Supplementary note: sequential mutations in an antibody Fv against a T9SS C-terminal target domain-containing protein

The target is the T9SS C-terminal target domain-containing protein from Chryseobacterium carnipullorum, whose sequence here may be one domain of it: MSDLHEFYYSVSDQKKYERKTSVYPDPVKEALTIQNAPSKEYKIFSMVGNLSLSGSLERDSIHVSGLTKRVYIIQIGDVIKKFIKD

The starting antibody Fv, with heavy chain HC and light chain LC each numbered sequentially, is: VH: QVQLQQSGPELVKPGVSVKISCKASGYISPVSFVYWVKQRPGQGLEWIGWILPVLGLIKYNEKFKGKATLTADTSSSTASMQLSSLTSEDSAVYFCARNKDEAIKYWGQGTSVTVSS VL: DIVLTQSPASLAVSLGQRATISCRASESLLEDVYNFLNWYQQKPGQPPKLLIYRASNLASGIPARFSGSGSRTDFTLTINPVEADDVATYYCQQMLQNPLTFGSGTKLEIK

Modelled complex:
């Protein structure tokens, strides 16, 4: 059975893996969101792993008004998470 | 209930290396750090470094670069620290620990390392 | 590196009285509205045990006779009333930036 390149990466395969991500507020204050993202980059960090922000998204959001207050993490490509901020 | 179980005491001669393991059981946030802390007999606490397994990030206290090497295996919920080229200065109890948010909250029982001539 | 200096190095307090332990940071530990200083208790042969996080928040399961206060560079752990079970060494620890650092420790005894 070696001819299965006939495109099992079809629409139905996508449905098996959709609707994970999310993120949202949490707390937050001033934006975040994300939903199903896995990618359009990002990062963020701290809890003293540093970095503290990075870039891309926009409509599915982020901004997070100059951060601080704290906790964090995020990432986005293959997700990750936590948060809080405010 | 979170528990961190460390490997047993080590009595070794100068120049060798040892590897201390730290295994977690119970619920631990998938995004928590593992910290390593040294305490010499009758002395205070000294941070060696941390590893954030989920992102593969590591940070060492400059004092311990070259001495300590941190690794983690998320599939077995085990973090490890190798101490190389041991001297009597390395005789101490070593703790692993994990955070809850902004505090280092969960601690292993400690592993005694004694380097004797 | 942020140096944390504790005082006194040791103190003896009568049962039922108040113990006050000081921690001074070489740089402000305030970021935004929080001070990233934690307090730990350690008894011989045991790991440290978290008492207070972010300067003034009591950790889960810790008796209310422990409290933390202070801001920026000056912090205090208060134990009131002191009980026999409080014989231990106490450490402050900053969680603001790398390298993470601990205070020099304060040994509490009952007199």
């Amino acid at each position: 059975m070696s001819d299965l390149h006939e495109f099992y990466y079809s629409v139905s395969d996508q449905k098996k893996y959709e609707r994970k991500t999310s993120v949202y507020p949490d707390p937050v204050k001033e934006a975040l969101t994300i939903q199903n993202a896995p990618s359009k980059e990002y990062k963020i960090f701290s809890m003293v792993g540093n970095l503290s922000l990075s870039g891309s998204l926009e409509r599915d959001s982020i901004h997070v008004s100059g951060l601080t207050k704290r906790v964090y993490i995020i990432q986005i490509g293959d997700v990750i998470k936590k948060f809080i901020k405010d | 209930q979170v528990q961190l179980q460390q490997s047993g005491p080590e009595l070794v001669k100068p120049g060798v290396s040892v590897k201390i393991s730290c295994k977690a059981s119970g619920y631990i946030s998938p995004v928590s750090f593992v910290y390593w802390v040294k305490q010499r007999p009758g002395q205070g606490l000294e941070w060696i470094g941390w590893i954030l397994p989920v992102l593969g990030l590591i940070k060492y206290n400059e004092k311990f670069k070259g001495k300590a090497t941190l690794t983690a295996d998320t599939s077995s919920s085990t973090a490890s620290m190798q101490l190389s080229s041991l001297t009597s200065e390395d005789s101490a109890v070593y703790f692993c620990a994990r955070n809850k948010d902004e505090a280092i909250k969960y601690w292993g029982q400690g592993t005694s390392v004694t380097v004797s001539s | 590196d942020i140096v944390l200096t504790q005082s006194p190095a040791s103190l003896a307090v009568s049962l039922g009285q108040r113990a006050t332990i000081s921690c001074r940071a070489s740089e402000s530990l305030l970021e935004d509205v929080y001070n990233f200083l934690n307090w730990y208790q350690q008894k011989p042969g045991q790991p440290p045990k978290l008492l207070i996080y972010r300067a003034s928040n009591l950790a889960s399961g810790i008796p209310a006779r422990f409290s933390g206060s202070g801001s920026r560079t000056d912090f205090t752990l208060t134990i009131n009333p002191v009980e026999a079970d409080d014989v231990a060494t106490y450490y402050c620890q900053q969680m603001l930036q790398n390298p993470l650092t601990f205070g020099s420790g304060t040994k509490l005894e009952i007199k």

All structures described here are computer models, and every binding effect is a prediction from scoring those modelled interfaces, not a measurement.

The first design carries the LC mutation Phe36Ile in CDR-L1. It is predicted to be strongly damaging, and the starting antibody remains the working design. In that antibody, LC Phe36 packs against target Arg70; with Ile36 the model finds no reliable placement for the binder. A likely reason is that the smaller, non-aromatic side chain cannot replace the ring beside Arg70.

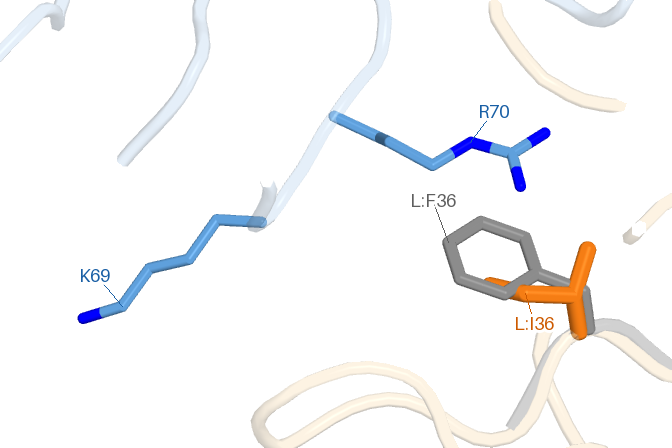
Close-up of LC Phe36Ile, laid onto the earlier design's pose, with the old side chain gray, the new one orange and target residues Lys69 and Arg70 blue. The close-ups each come from a single predicted structure, whose polar contacts are dashed; the text goes by what most predictions agree on, which may be fewer bonds.

The second design tests LC Phe36Trp at the same position. It scores far below the working design, which is kept. Trp preserves the aromatic character that Ile lacks, yet the packing of Phe36 on target Arg70 again gives way to an unreliable pose. The larger double ring may simply be too bulky for this arrangement, so aromaticity alone does not appear sufficient.

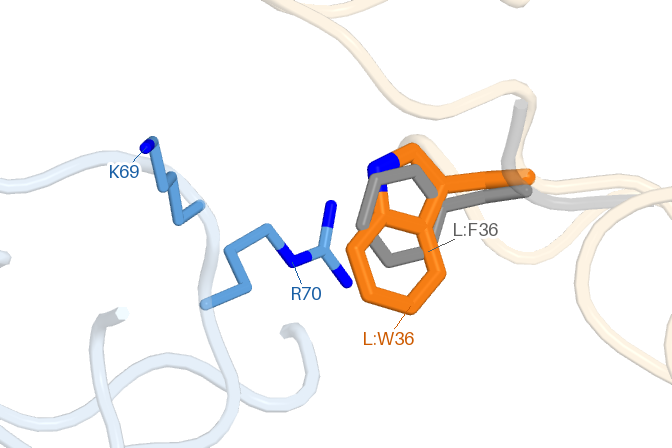
Close-up of LC Phe36Trp, laid onto the earlier design's pose, with target residues Lys69 and Arg70.

The third design introduces HC Tyr35Asn in CDR-H1. The mutation is predicted to be tolerated, scoring level with the working design, and is not carried forward. HC Tyr35 makes only marginal contact with target Met47, and Asn35 makes no lasting contact at all, which may be why so little changes. Contacts to target Arg70 also disappear elsewhere: the packing of HC Glu102 and the backbone hydrogen bonds of LC Met95 and LC Leu96. The contacts do not explain why these losses carry no predicted cost.

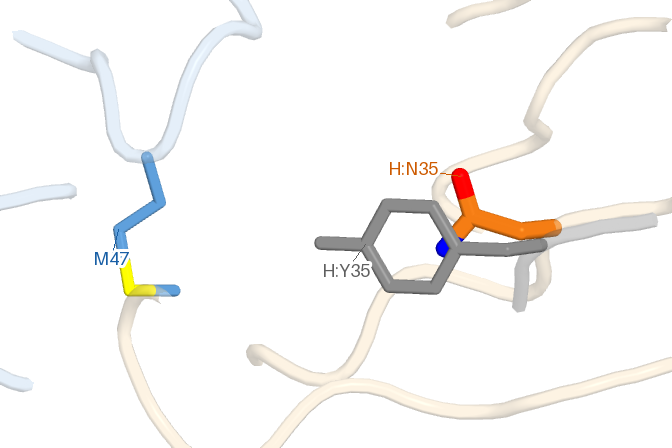
Close-up of HC Tyr35Asn, with target residue Met47.

The fourth design places a charge in CDR-H2 through HC Leu55Arg. This is predicted to weaken binding severely, and the working design stands. HC Leu55 packs against target Phe45, Gln75 and Ile80, a largely hydrophobic surface. With Arg55 no dependable pose emerges, plausibly because a long, positively charged side chain is poorly suited to apolar neighbours.

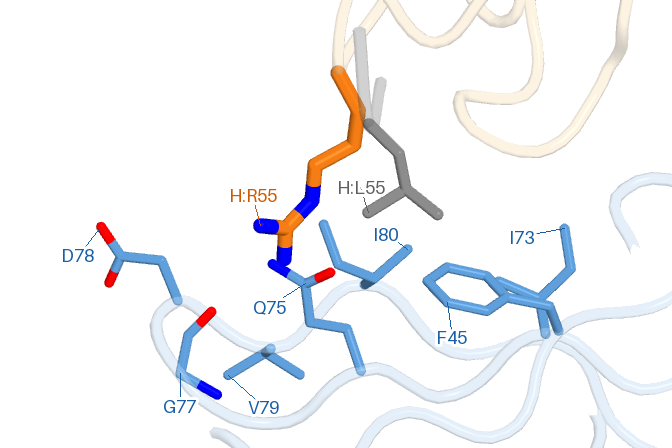
Close-up of HC Leu55Arg, laid onto the earlier design's pose, with target residues Phe45, Ile73, Gln75, Gly77, Asp78, Val79 and Ile80.

The fifth design removes a side chain from CDR-L1 with LC Tyr34Gly. It scores below the working design and is set aside. LC Tyr34 packs on target Lys69, whereas Gly34 keeps no steady contact with the target. The simplest inference is that the lost aromatic surface is missed.

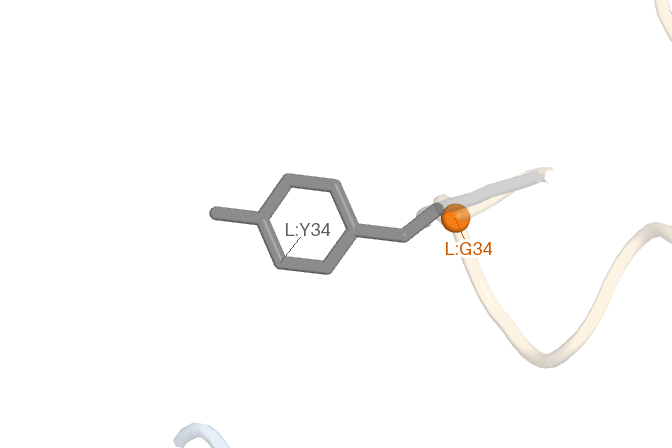
Close-up of LC Tyr34Gly, with the old binder laid onto the new pose and no target residue close enough to be drawn.

The sixth design combines two HC mutations, Phe33Tyr in CDR-H1 and Asp101Gly in CDR-H3. Together they are predicted to be damaging, so neither is retained. Tyr33 still packs on target Met47 and Gly49, adds Val48, and its side chain hydrogen-bonds to the backbone of Ser46 and Met47. Gly101, by contrast, has only slight contact with Gly49, Asn50 and Leu51, in place of Asp101's packing on Val71 and salt bridge with Lys82. The binder also shifts: HC Val31 exchanges Lys82 for Phe45 and Gln75, HC Tyr35 gains a hydrogen bond to the backbone of Val48, and HC Trp50 loses its packing on Val48 and Gly49. Losing the acidic side chain may outweigh the gains, but the pair cannot be separated.

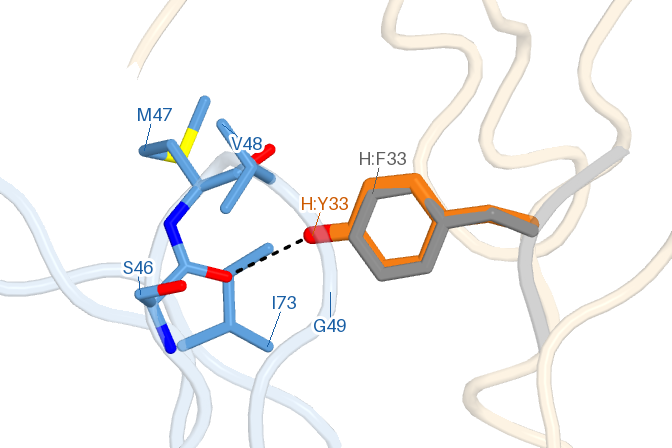
Close-up of HC Phe33Tyr, with the old binder laid onto the new pose and target residues Ser46, Met47, Val48, Gly49 and Ile73.

The seventh design carries HC Glu102Tyr in CDR-H3. It is predicted to be advantageous and becomes the working design. HC Glu102 packs on target Arg70 and Val71, forms a salt bridge with Arg70, and hydrogen-bonds through its side chain to the backbone of Val71. Tyr102 gives all of this up and packs on Leu51 instead. The pose shifts with it, bringing HC Pro30 onto Gln75 and HC Val31 onto Phe45 and Gln75, while Val31 leaves Lys82 and HC Trp50 leaves Val48 and Gly49. An uncharged aromatic ring plausibly suits Leu51 better than an acid does, though the shift may matter as much as the new contact.

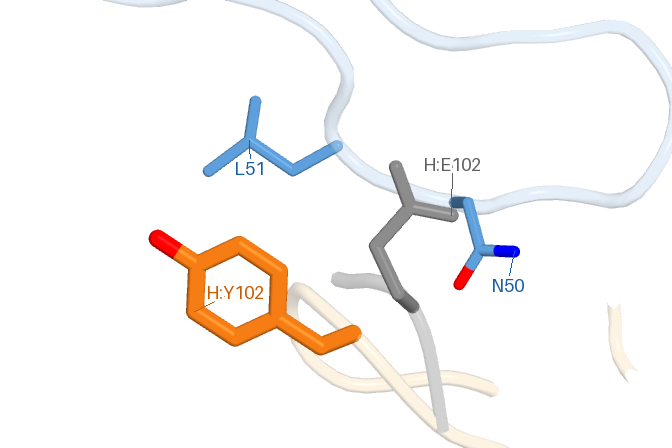
Close-up of HC Glu102Tyr, with the old binder laid onto the new pose and target residues Asn50 and Leu51.

The eighth design tests LC Met95Phe in CDR-L3. It scores far below the working design and is not adopted. In the shifted pose, LC Met95 packs on target Val48, Gly49 and Asn50; Phe95 yields no trustworthy placement. A rigid ring may be harder to accommodate here than the flexible Met side chain, at least with the present neighbours.

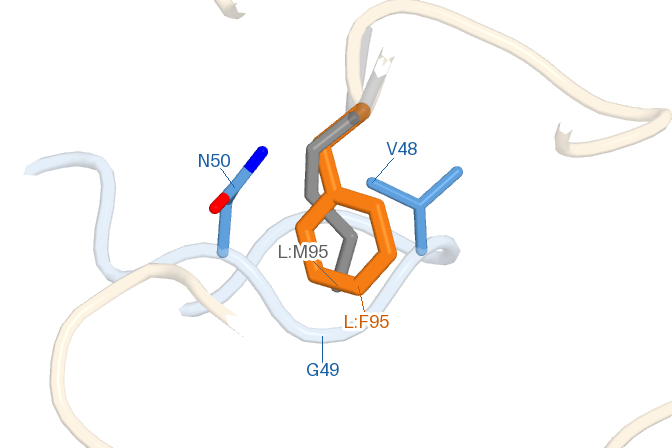
Close-up of LC Met95Phe, laid onto the earlier design's pose, with target residues Val48, Gly49 and Asn50.

The ninth design changes an acid to its amide, LC Asp32Asn in CDR-L1. The mutation is predicted to strengthen binding, and the working design now includes it. LC Asp32 has no lasting contact in the current pose, and Asn32 only grazes target Gly66, Leu67 and Thr68. Such light contact does not account for the gain; a neutral polar group may suit this edge better than a negative charge.

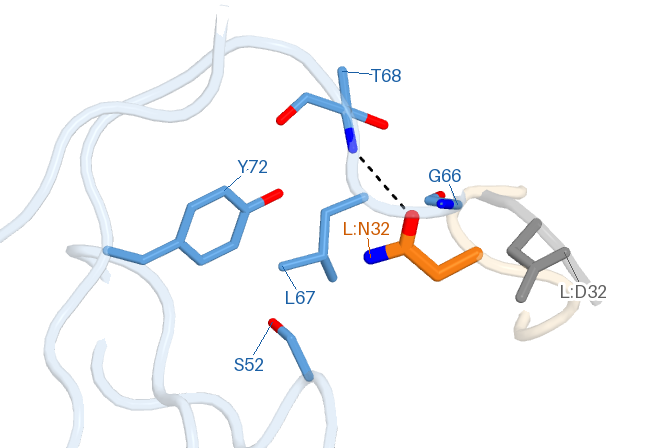
Close-up of LC Asp32Asn, with target residues Ser52, Gly66, Leu67, Thr68 and Tyr72.

The tenth design pairs HC Tyr102Glu, a return to the starting residue, with LC Asn98Ser in CDR-L3. The combination is predicted to be damaging, and the working design keeps Tyr102 and Asn98. Glu102 still packs on target Leu51, but the hydrogen bond from LC Asn98's side chain to the backbone of Met47 is lost, leaving Ser98 with a faint touch on Val48. LC Asn32 gains hydrogen bonds to Thr68 and Tyr72, and LC Met95 packs on Gly49, without rescuing the score. The shorter Ser side chain may fall short of Met47, but the share of each mutation is unresolved.

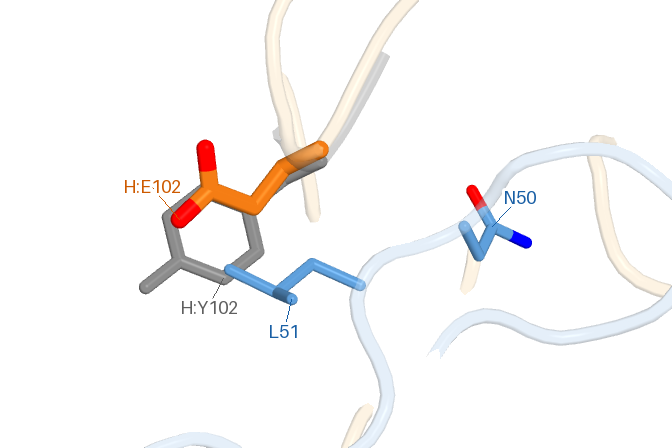
Close-up of HC Tyr102Glu, with target residues Asn50 and Leu51.

The eleventh design replaces the same light-chain residue with a larger one, LC Asn98His. It is predicted to be tolerated, with no real change in score, and the working design is left as it is. His98 keeps the side-chain hydrogen bond to the backbone of target Met47 and adds packing on Met47 and Val48, while HC Phe33 loses its packing on Val48. Retaining a polar group that reaches Met47 may be what makes the exchange acceptable.

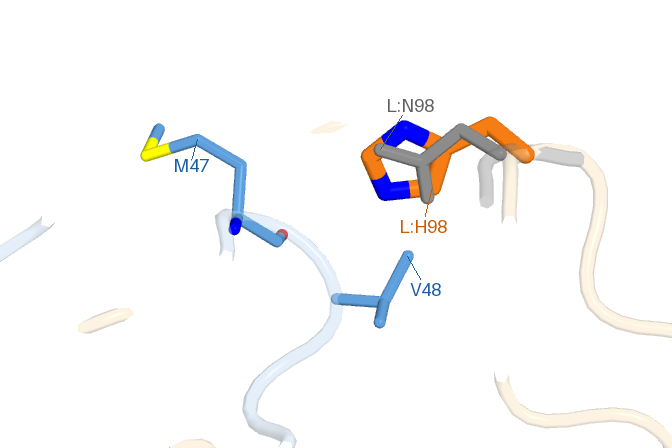
Close-up of LC Asn98His, with target residues Met47 and Val48.

The twelfth design combines HC Tyr35Phe with HC Tyr102Leu. It is predicted to be strongly damaging, and both tyrosines stay. Phe35 cannot make the hydrogen bond that Tyr35's side chain forms with the backbone of target Val48, and it only skims that residue. Leu102 still packs on Leu51, as Tyr102 does. LC Met95 gains packing on Gly49, and HC Phe33 loses it on Val48. The missing hydroxyl at position 35 is one plausible cause, but the pairing leaves the blame open.

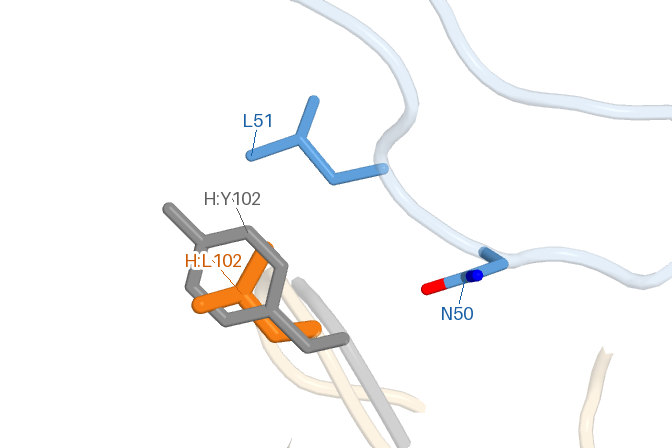
Close-up of HC Tyr102Leu, with target residues Asn50 and Leu51.

The thirteenth design carries HC Ser29Thr in CDR-H1. It scores level with the working design and is not carried forward. HC Ser29 lies at the margin, with slight contact to target Gln75, and Thr29 has no steady contact. A small polar residue replacing another at the periphery would be expected to matter little.

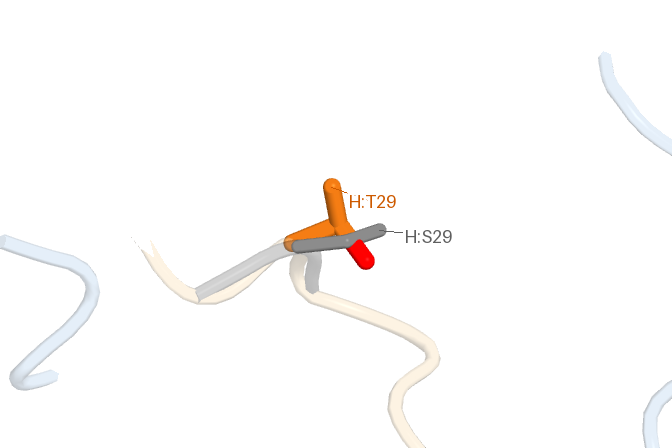
Close-up of HC Ser29Thr, with the old binder laid onto the new pose and no target residue close enough to be drawn.

The fourteenth design strips a charged side chain from CDR-L1 with LC Glu31Gly. The mutation is predicted to be tolerated, and the working design retains Glu31. That residue packs on and hydrogen-bonds to target Thr68 and forms a salt bridge with Arg70; Gly31 keeps none of this. LC Met95 gains packing on Gly49, but the contacts do not clearly explain why the loss costs so little.

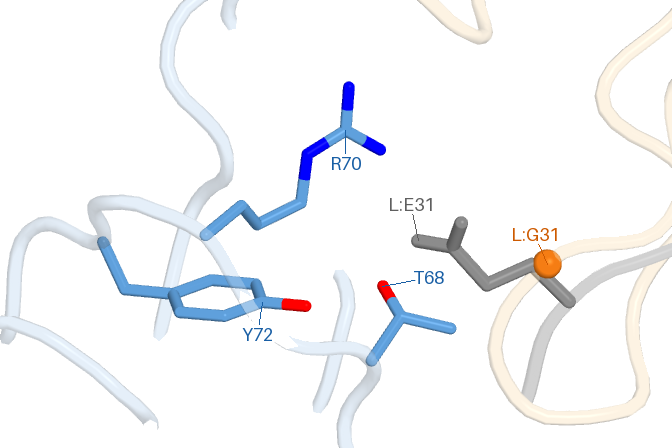
Close-up of LC Glu31Gly, with target residues Thr68, Arg70 and Tyr72.

The fifteenth design brings together LC Phe36Trp and LC Met95Phe. The pair is predicted to be advantageous and enters the working design. Trp36 keeps the packing of Phe36 on target Asn50 and extends it to Leu51. Phe95 packs on Val48, Gly49 and Asn50, adding Gly49 to Met95's contacts and keeping the backbone hydrogen bond to Asn50. LC Asn32 also gains hydrogen bonds to Thr68 and Tyr72. Each mutation alone is predicted to be damaging in an earlier working design, so context evidently matters; the added aromatic surface may help here, but the two contributions cannot be divided.

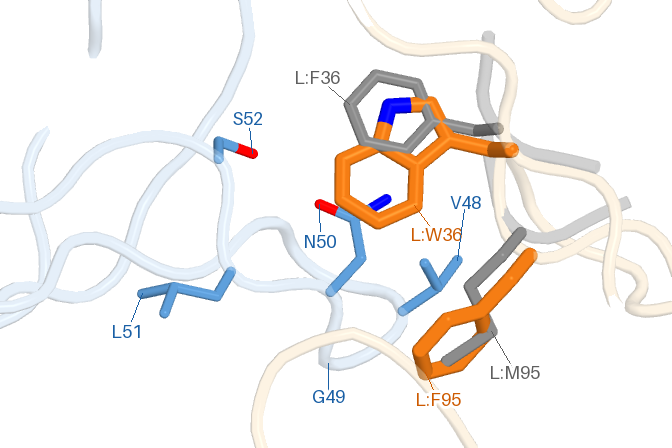
Close-up of LC Met95Phe and LC Phe36Trp, with target residues Val48, Gly49, Asn50, Leu51 and Ser52.

The sixteenth design joins LC Asn32Asp, a reversion, with LC Asn98Ser. It scores far below the working design, which is unchanged. Before the mutations, LC Asn32 packs on target Leu67 and hydrogen-bonds through its side chain to Thr68, its backbone included, and to Tyr72, while LC Asn98 hydrogen-bonds to the backbone of Met47. Afterwards no pose is reliable enough to assign contacts to either residue. Restoring a negative charge and shortening a polar side chain could each contribute, and the design does not distinguish them.

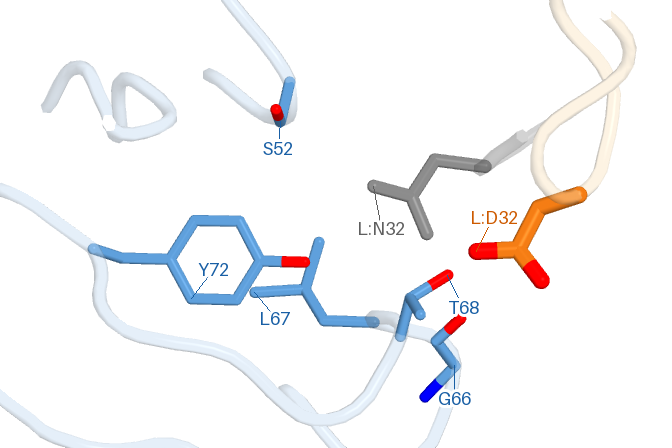
Close-up of LC Asn32Asp, laid onto the earlier design's pose, with target residues Ser52, Gly66, Leu67, Thr68 and Tyr72.

The seventeenth design makes CDR-H1 more polar with HC Phe33His. It is predicted to be tolerated, scoring about the same, and Phe33 is kept. HC Phe33 packs on target Met47, Val48, Gly49 and Ile73; His33 retains Val48 and Gly49 and gains a side-chain hydrogen bond to the backbone of Met47. Elsewhere, HC Pro30 loses Gln75, HC Val31 loses Ile73, and HC Trp50 loses its hydrogen bond to the Met47 backbone. The new polar contact may offset the lost packing.

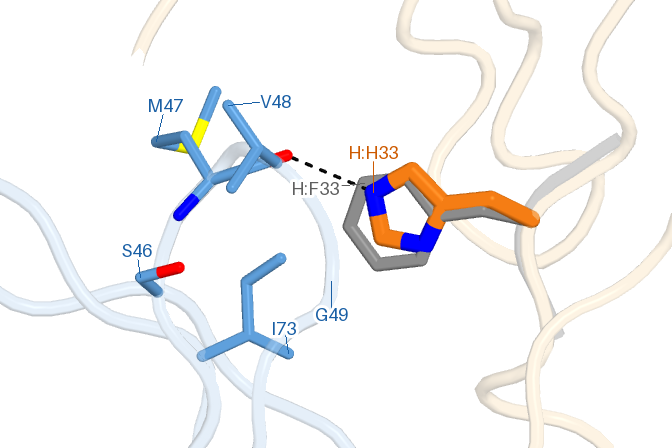
Close-up of HC Phe33His, with target residues Ser46, Met47, Val48, Gly49 and Ile73.

The best design overall is therefore the one from the fifteenth trial, carrying HC Glu102Tyr and LC Asp32Asn, Phe36Trp and Met95Phe. It is predicted to score far above the starting antibody, and its sequence is: VH: QVQLQQSGPELVKPGVSVKISCKASGYISPVSFVYWVKQRPGQGLEWIGWILPVLGLIKYNEKFKGKATLTADTSSSTASMQLSSLTSEDSAVYFCARNKDYAIKYWGQGTSVTVSS VL: DIVLTQSPASLAVSLGQRATISCRASESLLENVYNWLNWYQQKPGQPPKLLIYRASNLASGIPARFSGSGSRTDFTLTINPVEADDVATYYCQQFLQNPLTFGSGTKLEIK

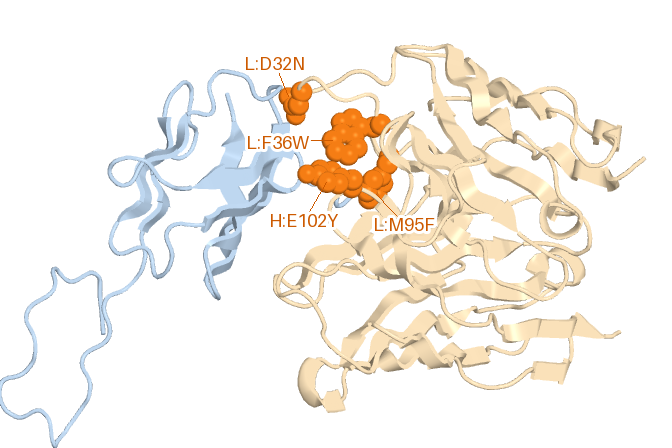
The whole final complex, with the target pale blue, the binder pale orange and the side chains that differ from the start shown as orange spheres.

Taken together, the predictions favor a hydrophobic heavy-chain face against target Phe45, Ile73 and Ile80, supplied by HC Val31, Val54 and Leu55. Arg at position 55 is to be avoided. At HC 33 an aromatic residue is favored, and His is an acceptable alternative to Phe. HC Tyr102, beside Leu51, is preferred to the original Glu; Leu there is doubtful, having been tested only alongside another change. HC Asp101, which forms a salt bridge with Lys43 in the final model, is best kept, although its removal was tested only in a pair. HC Tyr35 tolerates Asn in the starting pose, but once its side chain bonds to the Val48 backbone, keeping the hydroxyl is the cautious choice.

On the light chain, position 32 favors neutral, polar Asn near Thr68 and Tyr72. Position 98 calls for a side chain that can hydrogen-bond to the Met47 backbone: Asn and His both serve, while Ser appears only in losing combinations. Trp36 and Phe95 are favored together in the final setting, not as interchangeable single mutations. Tyr34 is better than Gly in the starting pose. HC Ser29 and LC Glu31 leave more freedom, since changes at either are predicted to be tolerated.